User: The target is a GAF domain-containing protein from Pelagicoccus.

Target sequence: MNENYLPTDSSVLNDPKRLEAIANLGLFSEEVRKSLDGITERAAVRFNLPVSLVTAVLHDTQFFVSSYGLEAGWLADARGTPIEWSFCRFAVEERREFVVGVPGAEERVRGNPLVTEGLIGCYAGVPLISTSGNALGTLCVIGPKVRVFAEDEIQELKRLGEMAVREIERLAQLGN

Starting minibinder sequence: MKKRVKKLREMVEEHMIGRSRYPFAIYALEEIDEKIDEKDFRMIRLLLKYFEAAVGDNEIFKEDVRKLREEFKELQ

Backbone model:
């Protein structure tokens, strides 16, 4: 019995306009990854946290478009997870930041295996909203211990997320 | 336990090729196989949960997933 988090039947995650927009952006290319690696590194360093990701959030999976600091090996090699493991989905679904300083206190994630096995102790993620209004995924930062995130830190993460969207859309236009 | 992992890998290749979660299912099984040799039971437990999420509610896997969990318990 999987009791760790709410399963998805989200109309936002399954929205065909959103999924088509993601498919048309070429997010799985090495060119996009390389362009975004500076942003994930910058986010991790700014927050003094070991992990930052740019994720694309699909209906049943999340994909790591860019990753900094994934030292677990197999997650970096897998480049994603099933959607049941995604914190980022909540930022996408609500179209606003999802900030979890104490995962054990957050109903939506406290049963997530990444939390119960001690791999995530804090998370902050901002949605990546395209110019057409589609929430593509997130820019997020992750650490192993509980943490309070200040509002100015979240505003900086939002600015970095906007830069990530600009790079994604710039590269998509060049490939057309 | 390794025999079950091999059987599940064959089932994933037969029934999940082309599906969005196929790479996650295959990768989990490959890592489980390696972690059995390393006796890294914490990582095996995490990878089993990842694999279960990757195959989801697909009925074809239910019995073998159940047996894999039982075999893992016996190793500990």
């Amino acid at each position: 019995m999987n009791e760790n988090y709410l399963p998805t039947d989200s109309s936002v995650l399954n929205d065909p306009k959103r999924l088509e927009a993601i498919a048309n952006l070429g997010l799985f290319s090495e060119e996009v990854r390389k362009s975004l690696d500076g942003i994930t590194e910058r986010a991790a360093v700014r927050f003094n946290l070991p992990v930052s990701l740019v994720t694309a959030v699909l209906h049943d999976t999340q994909f790591f478009v860019s990753s900094y600091g994934l030292e677990a090996g197999w997650l970096a090699d897998a480049r994603g997870t099933p959607i049941e493991w995604s914190f980022c989905r909540f930022a996408v679904e609500e179209r606003r930041e999802f900030v979890v300083g104490v995962p054990g206190a957050e109903e939506r994630v406290r049963g997530n295996p990444l939390v119960t096995e001690g791999l995530i102790g804090c998370y902050a993620g901002v949605p990546l909203i395209s110019t057409s209004g589609n929430a593509l995924g997130t820019l997020c930062v992750i650490g192993p211990k509980v943490r309070v995130f200040a509002e100015d830190e979240i505003q900086e993460l939002k600015r970095l997320g906007e830069m990530a969207v600009r790079e994604i859309e710039r590269l998509a236009q060049l490939g057309n | 336990m390794k025999k079950r992992v091999k059987k599940l890998r064959e089932m994933v290749e037969e029934h999940m090729i082309g599906r969005s979660r196929y790479p996650f299912a295959i990768y989990a099984l490959e890592e489980i196989d390696e972690k059995i040799d390393e006796k890294d039971f914490r990582m095996i437990r995490l990878l089993l949960k990842y694999f279960e999420a990757a195959v989801g509610d697909n009925e074809i896997f239910k019995e073998d997933v159940r047996k894999l969990r039982e075999e893992f318990k016996e190793l500990q």

Advisor: All structures and binding effects discussed here are inferred by computation, not measured.

User: The first trial is A54→V, in binder helix 3, where alanine only grazes target P82. What happens?

Advisor: The substitution is predicted to be deleterious, so the starting design remains the parent sequence. Valine rests against P82, but binder F24 loses its own contact with that proline. The branched side chain may be displacing a more useful neighbour.

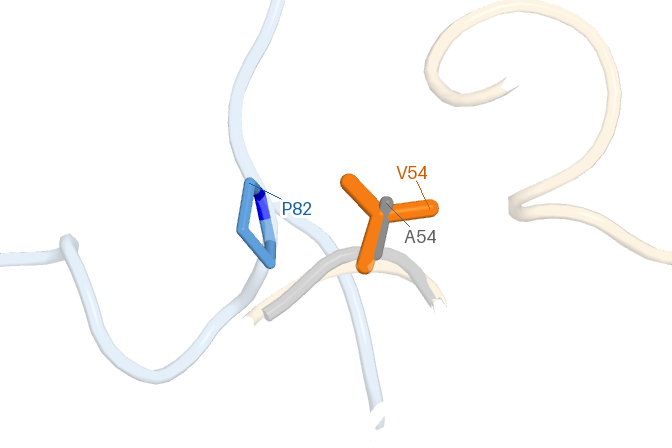
A54→V beside target P82, with the old side chain gray, the new one orange and the target blue. Dashes in these pictures mark polar contacts in a single prediction; the discussion ignores those that don't recur across predictions.

User: What about K49→V/Y50→N? Binder K49 touches target P113 and forms a salt bridge with E117. Binder Y50 lies against target W74, T81, P82 and W85 and hydrogen-bonds to the G80 backbone.

Advisor: This pair is predicted to be strongly deleterious and is dropped. No reliable bound arrangement emerges, so the new contacts are unknown. Losing the well-surrounded tyrosine ring is a plausible cause, but the two effects cannot be separated.

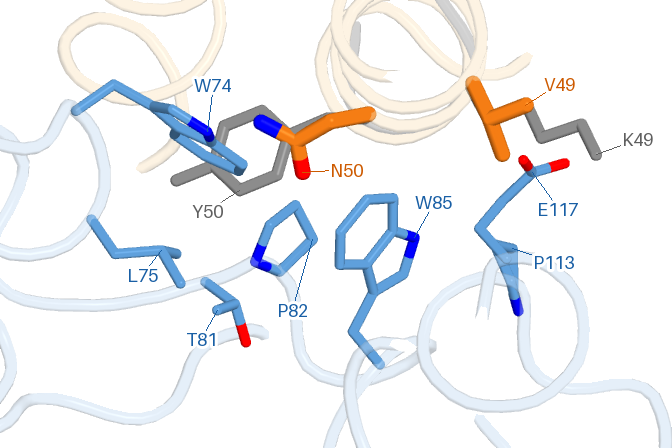
K49→V/Y50→N with target W74, P82, W85, P113 and E117.

User: In binder helix 2, F24 covers target T61, G80, T81 and P82. How does F24→M fare?

Advisor: It is predicted to be deleterious, and F24 stays. Methionine reaches the same residues, and binder Y50 gains target L75, but binder Y27 and L46 both lose target W74. A flexible chain may seat the helices less well than the ring does.

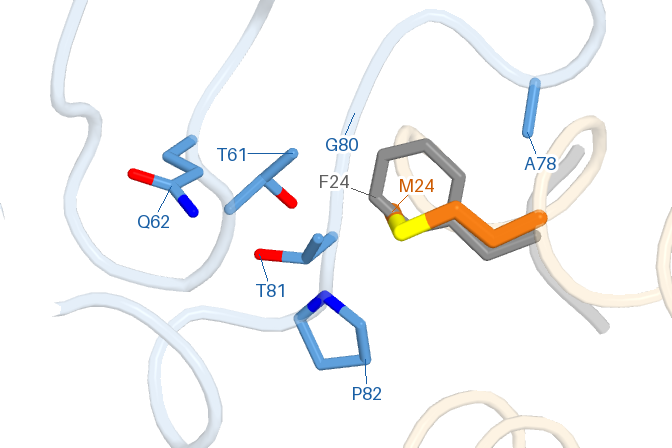
F24→M against target T61, G80, T81 and P82.

User: Next is L46→I/K49→M. The leucine contacts target W74, W85, P113, E117 and L119, while the lysine meets P113 and pairs with E117.

Advisor: Together they are predicted to be beneficial, and both enter the parent sequence. Isoleucine keeps W74, E117 and L119, and methionine lies along P113 and E117 without a salt bridge. Binder E31 loses target W74. The contacts do not readily explain the gain, and neither substitution can be credited alone.

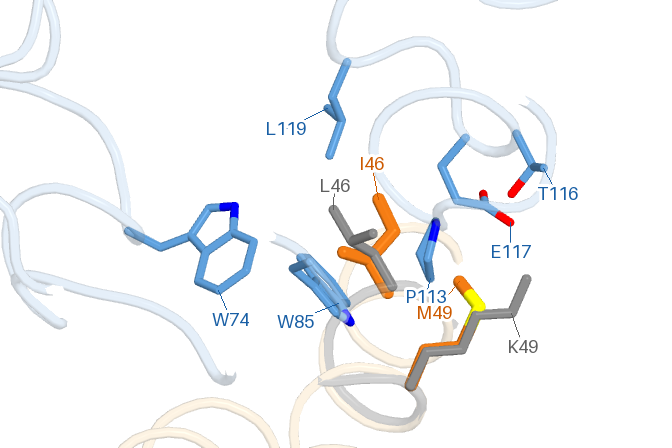
L46→I/K49→M among target W74, W85, P113, E117 and L119.

User: Binder Y27 now touches target W74, D77 and A78, with a hydrogen bond to the W74 backbone. What does Y27→V do?

Advisor: Valine is predicted to be beneficial and is carried forward. It gives up the hydrogen bond but keeps the same neighbours. Binder R21 gains target P82, and binder E31 regains target W74, though near the like charge of target D77. A compact nonpolar side chain may let helix 2 settle more snugly.

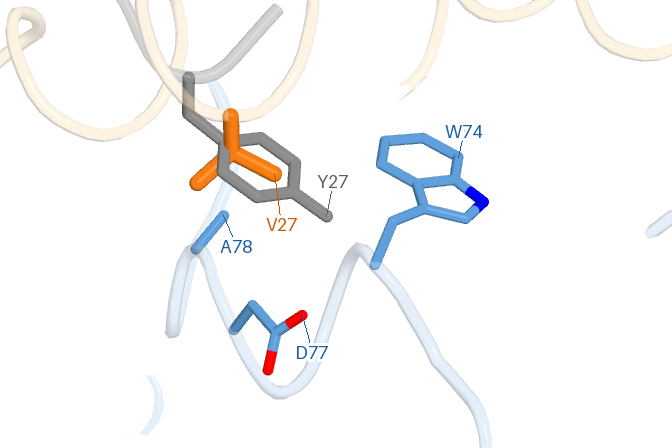
Y27→V beside target W74, D77 and A78.

User: And P23→E? This helix 2 proline only brushes target A78.

Advisor: The change is predicted to be neutral, leaving the parent sequence as it is. Glutamate makes only glancing contact with target D77 and A78, so the position is probably too peripheral to matter much.

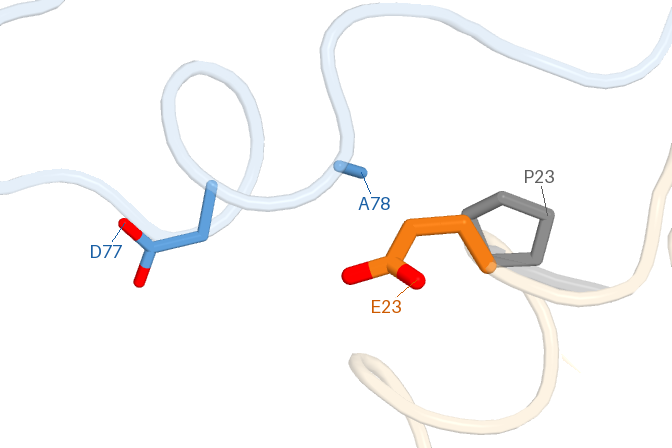
P23→E near target D77 and A78.

User: Binder R42, in helix 3, hydrogen-bonds to the backbone of target E117. What comes of R42→Y?

Advisor: This trial is predicted to be neutral, and arginine is retained. Tyrosine also bonds to the E117 backbone, which suggests that the contact needs a hydrogen-bonding group more than a positive charge.

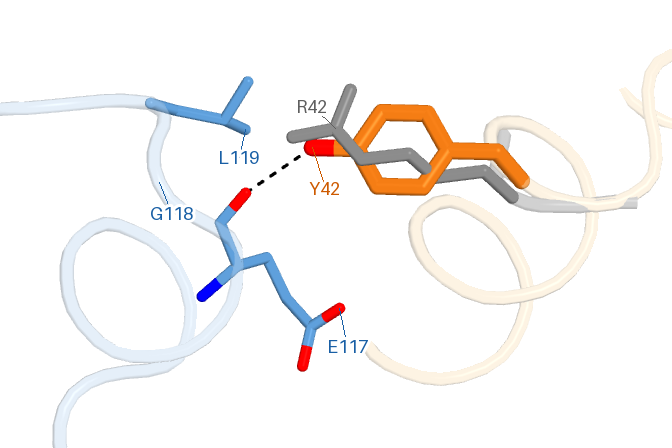
R42→Y alongside target E117, G118 and L119.

User: Consider R21→D/I46→L. The helix 2 arginine forms salt bridges with target D60 and E84, bonds to the D60 backbone and touches P82. The isoleucine currently contacts target E117 and L119.

Advisor: The combination is predicted to be strongly deleterious, and neither substitution is kept. Aspartate loses the arginine's interactions and puts a negative charge near D60, while leucine adds target W85 and P113. Turning attraction into repulsion is the likely main cost, although it is not tested alone.

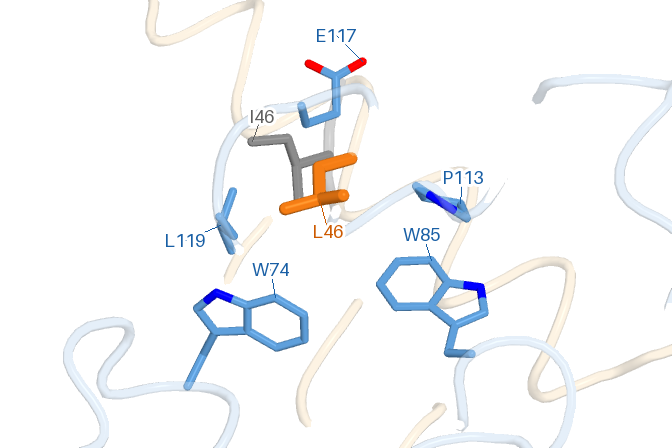
I46→L with target W74, W85, P113, E117 and L119.

User: What if the pair is V27→A/I46→L? The valine sits against target W74, D77 and A78, and the isoleucine against E117 and L119.

Advisor: That is predicted to be deleterious, so the parent sequence stands. Alanine reaches only A78, while leucine again adds target W85 and P113. Alanine may be too small to cover W74, though leucine could share the blame. Since both trials carry I46→L, the steeper fall in the previous one points to R21→D.

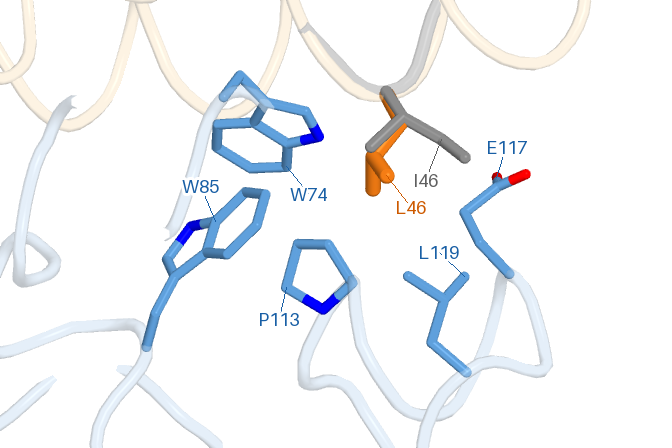
I46→L amid target W74, W85, P113, E117 and L119.

User: Binder A53, in helix 3, rests on target P82. How does A53→I turn out?

Advisor: Isoleucine here is predicted to be deleterious and is not adopted. It keeps P82 and reaches target E84, but binder R21 loses its salt bridge to target D60. Extra nonpolar bulk beside E84 may disturb this charged cluster.

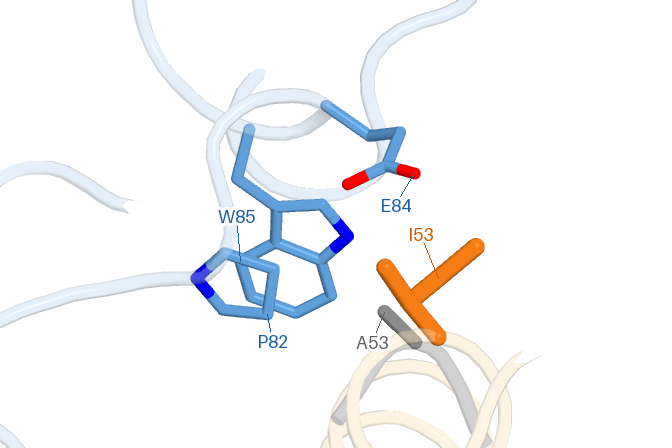
A53→I next to target P82, E84 and W85.

User: How about F24→I/M49→K? The phenylalanine spans target T61, A78, G80, T81 and P82, and the methionine meets P113 and E117.

Advisor: The net effect is predicted to be neutral, so F24 and M49 remain. Isoleucine loses T61 and A78, lysine restores the E117 salt bridge, and binder S20 gains a hydrogen bond to target T61. Polar gains may offset lost packing, or each substitution may simply matter little.

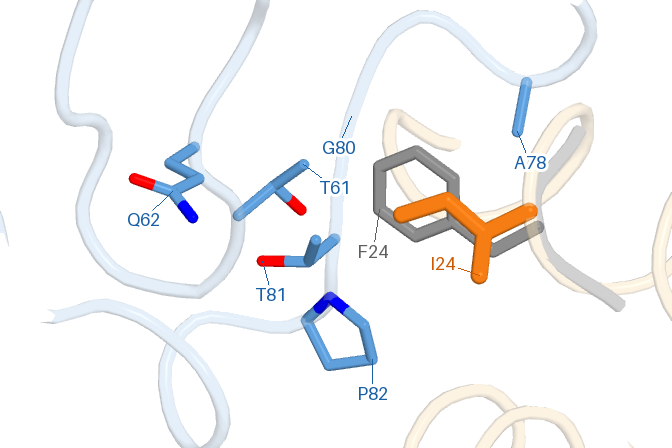
F24→I facing target T61, A78, G80, T81 and P82.

User: What does A53→T do, starting again from the alanine against target P82?

Advisor: It is predicted to be beneficial, and T53 joins the parent sequence. Threonine contacts target P82, E84 and W85 and hydrogen-bonds to W85, which binder M49 now touches too. Threonine is branched like isoleucine, so its smaller size and hydroxyl probably make the difference at this partly polar site.

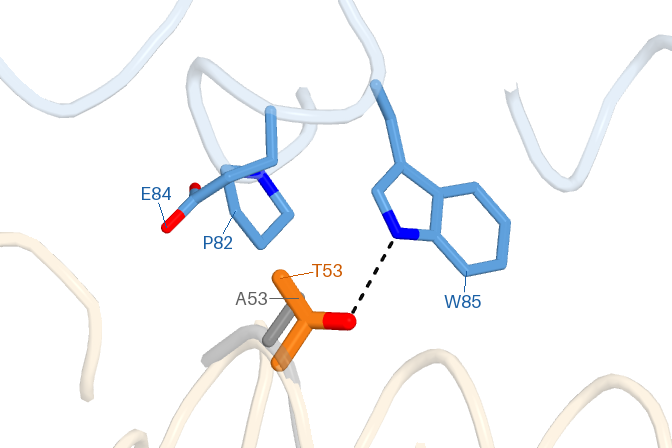
A53→T beside target P82, E84 and W85.

User: And T53→R, replacing that threonine's contacts with target P82, E84 and W85?

Advisor: Arginine is predicted to be deleterious, so threonine stays. The neighbours are the same, but the W85 hydrogen bond disappears, as does binder M49's contact with that tryptophan. No salt bridge to E84 appears in return. This supports the idea that a small, well-placed polar group suits the site.

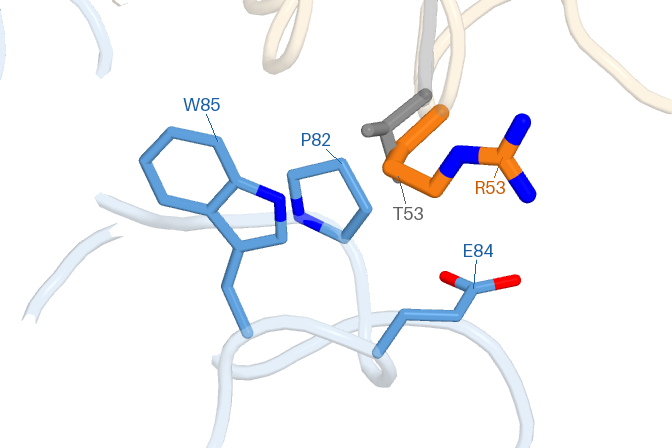
T53→R with target P82, E84 and W85.

User: In the present parent sequence, I46 touches target W74, E117 and L119. What follows from I46→P?

Advisor: This substitution is predicted to be strongly deleterious and is discarded. Proline keeps only E117, and binder R42 loses its bond to that residue's backbone, although binder M43 and R45 gain contacts with target L119 and E117, respectively. Lacking a backbone amide hydrogen, proline probably distorts helix 3 as well as removing nonpolar contact.

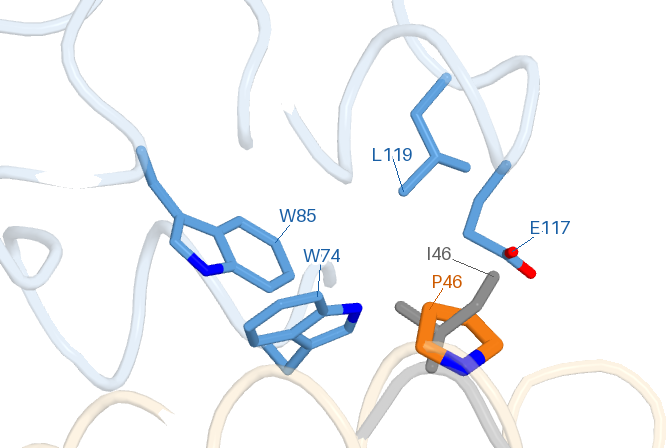
I46→P among target W74, W85, E117 and L119.

User: Binder A54 still makes only faint contact with target P82. What about A54→D?

Advisor: Aspartate is predicted to be neutral, and alanine is kept. Like valine, it lies against P82, but binder F24 keeps its contacts. The earlier penalty may therefore reflect valine's shape more than added size.

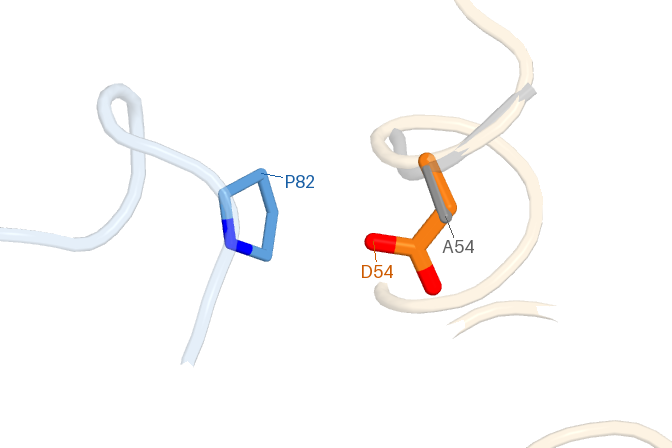
A54→D near target P82.

User: Now take R21→Q/Y50→T. The arginine touches target D60 and P82, bonds to the D60 backbone and pairs with E84. The tyrosine contacts target W74, T81, P82 and W85 and bonds to the G80 backbone.

Advisor: These are predicted to be strongly deleterious together, so the parent sequence is unchanged. Glutamine keeps the backbone bond and P82 but loses the salt bridge. Threonine retains only W74 and W85, and binder M43 loses target W74. Both the missing charge and the missing ring probably matter, in unknown proportions.

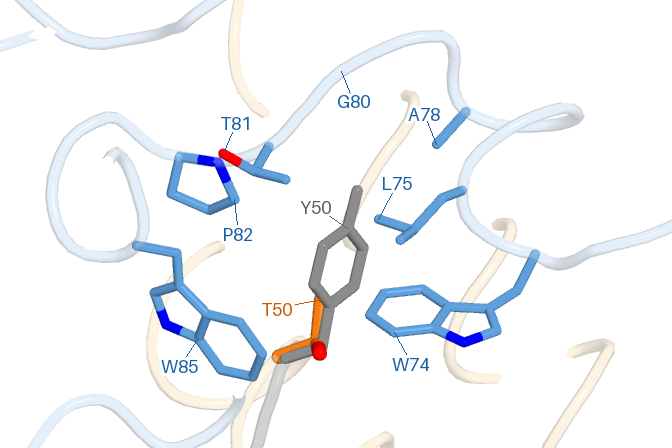
Y50→T with target W74, G80, T81, P82 and W85.

User: What happens with R42→K, where the arginine bonds to the backbone of target E117?

Advisor: The exchange is predicted to be neutral, and R42 stays. Lysine makes the same backbone bond, consistent with a position that accepts several hydrogen-bond donors.

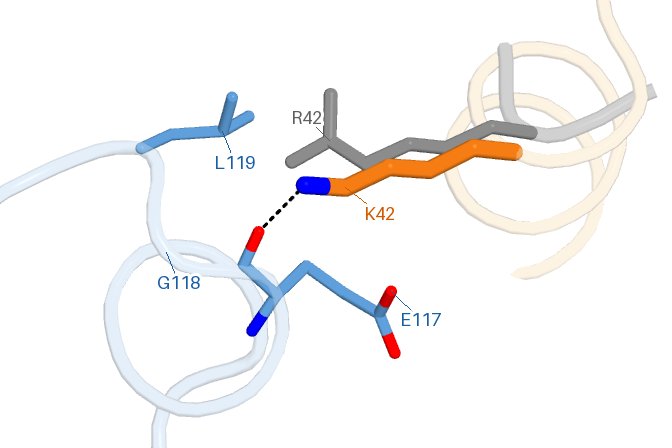
R42→K alongside target E117, G118 and L119.

User: Which design comes out best overall?

Advisor: It carries Y27→V/L46→I/K49→M/A53→T, a set predicted to be strongly beneficial relative to the start, with a confidently modelled interface.

Final sequence: MKKRVKKLREMVEEHMIGRSRYPFAIVALEEIDEKIDEKDFRMIRILLMYFETAVGDNEIFKEDVRKLREEFKELQ

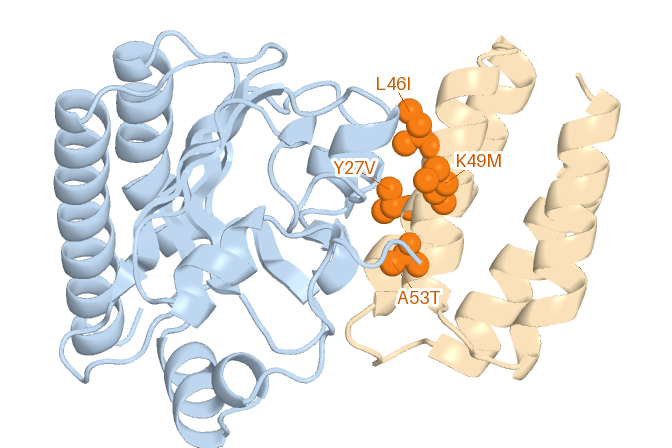
The whole final complex, with the target pale blue, the binder pale orange and the substituted side chains as orange spheres.

User: What does this target want from a binder?

Advisor: The predictions favor two helices covering target W74, P82 and W85, with positive side chains meeting the surrounding acidic residues. Binder R21 supplies charge near target D60 and E84, while binder Y50 supplies a central ring and a bond to the target G80 backbone. Both appear to carry the interface, although the evidence comes from paired substitutions.

Around them, the favored binder has phenylalanine at 24, a compact nonpolar valine at 27, isoleucine at 46 together with methionine at 49, and a small hydroxyl-bearing threonine at 53 to bond with target W85. Binder position 23 tolerates glutamate, and 42 accepts other hydrogen-bond donors.

The predictions argue against proline at binder position 46, methionine at 24, bulky residues at 53 and valine at 54. With less certainty about the individual causes, they also disfavor a negative charge at 21, alanine at 27 and short polar replacements for Y50.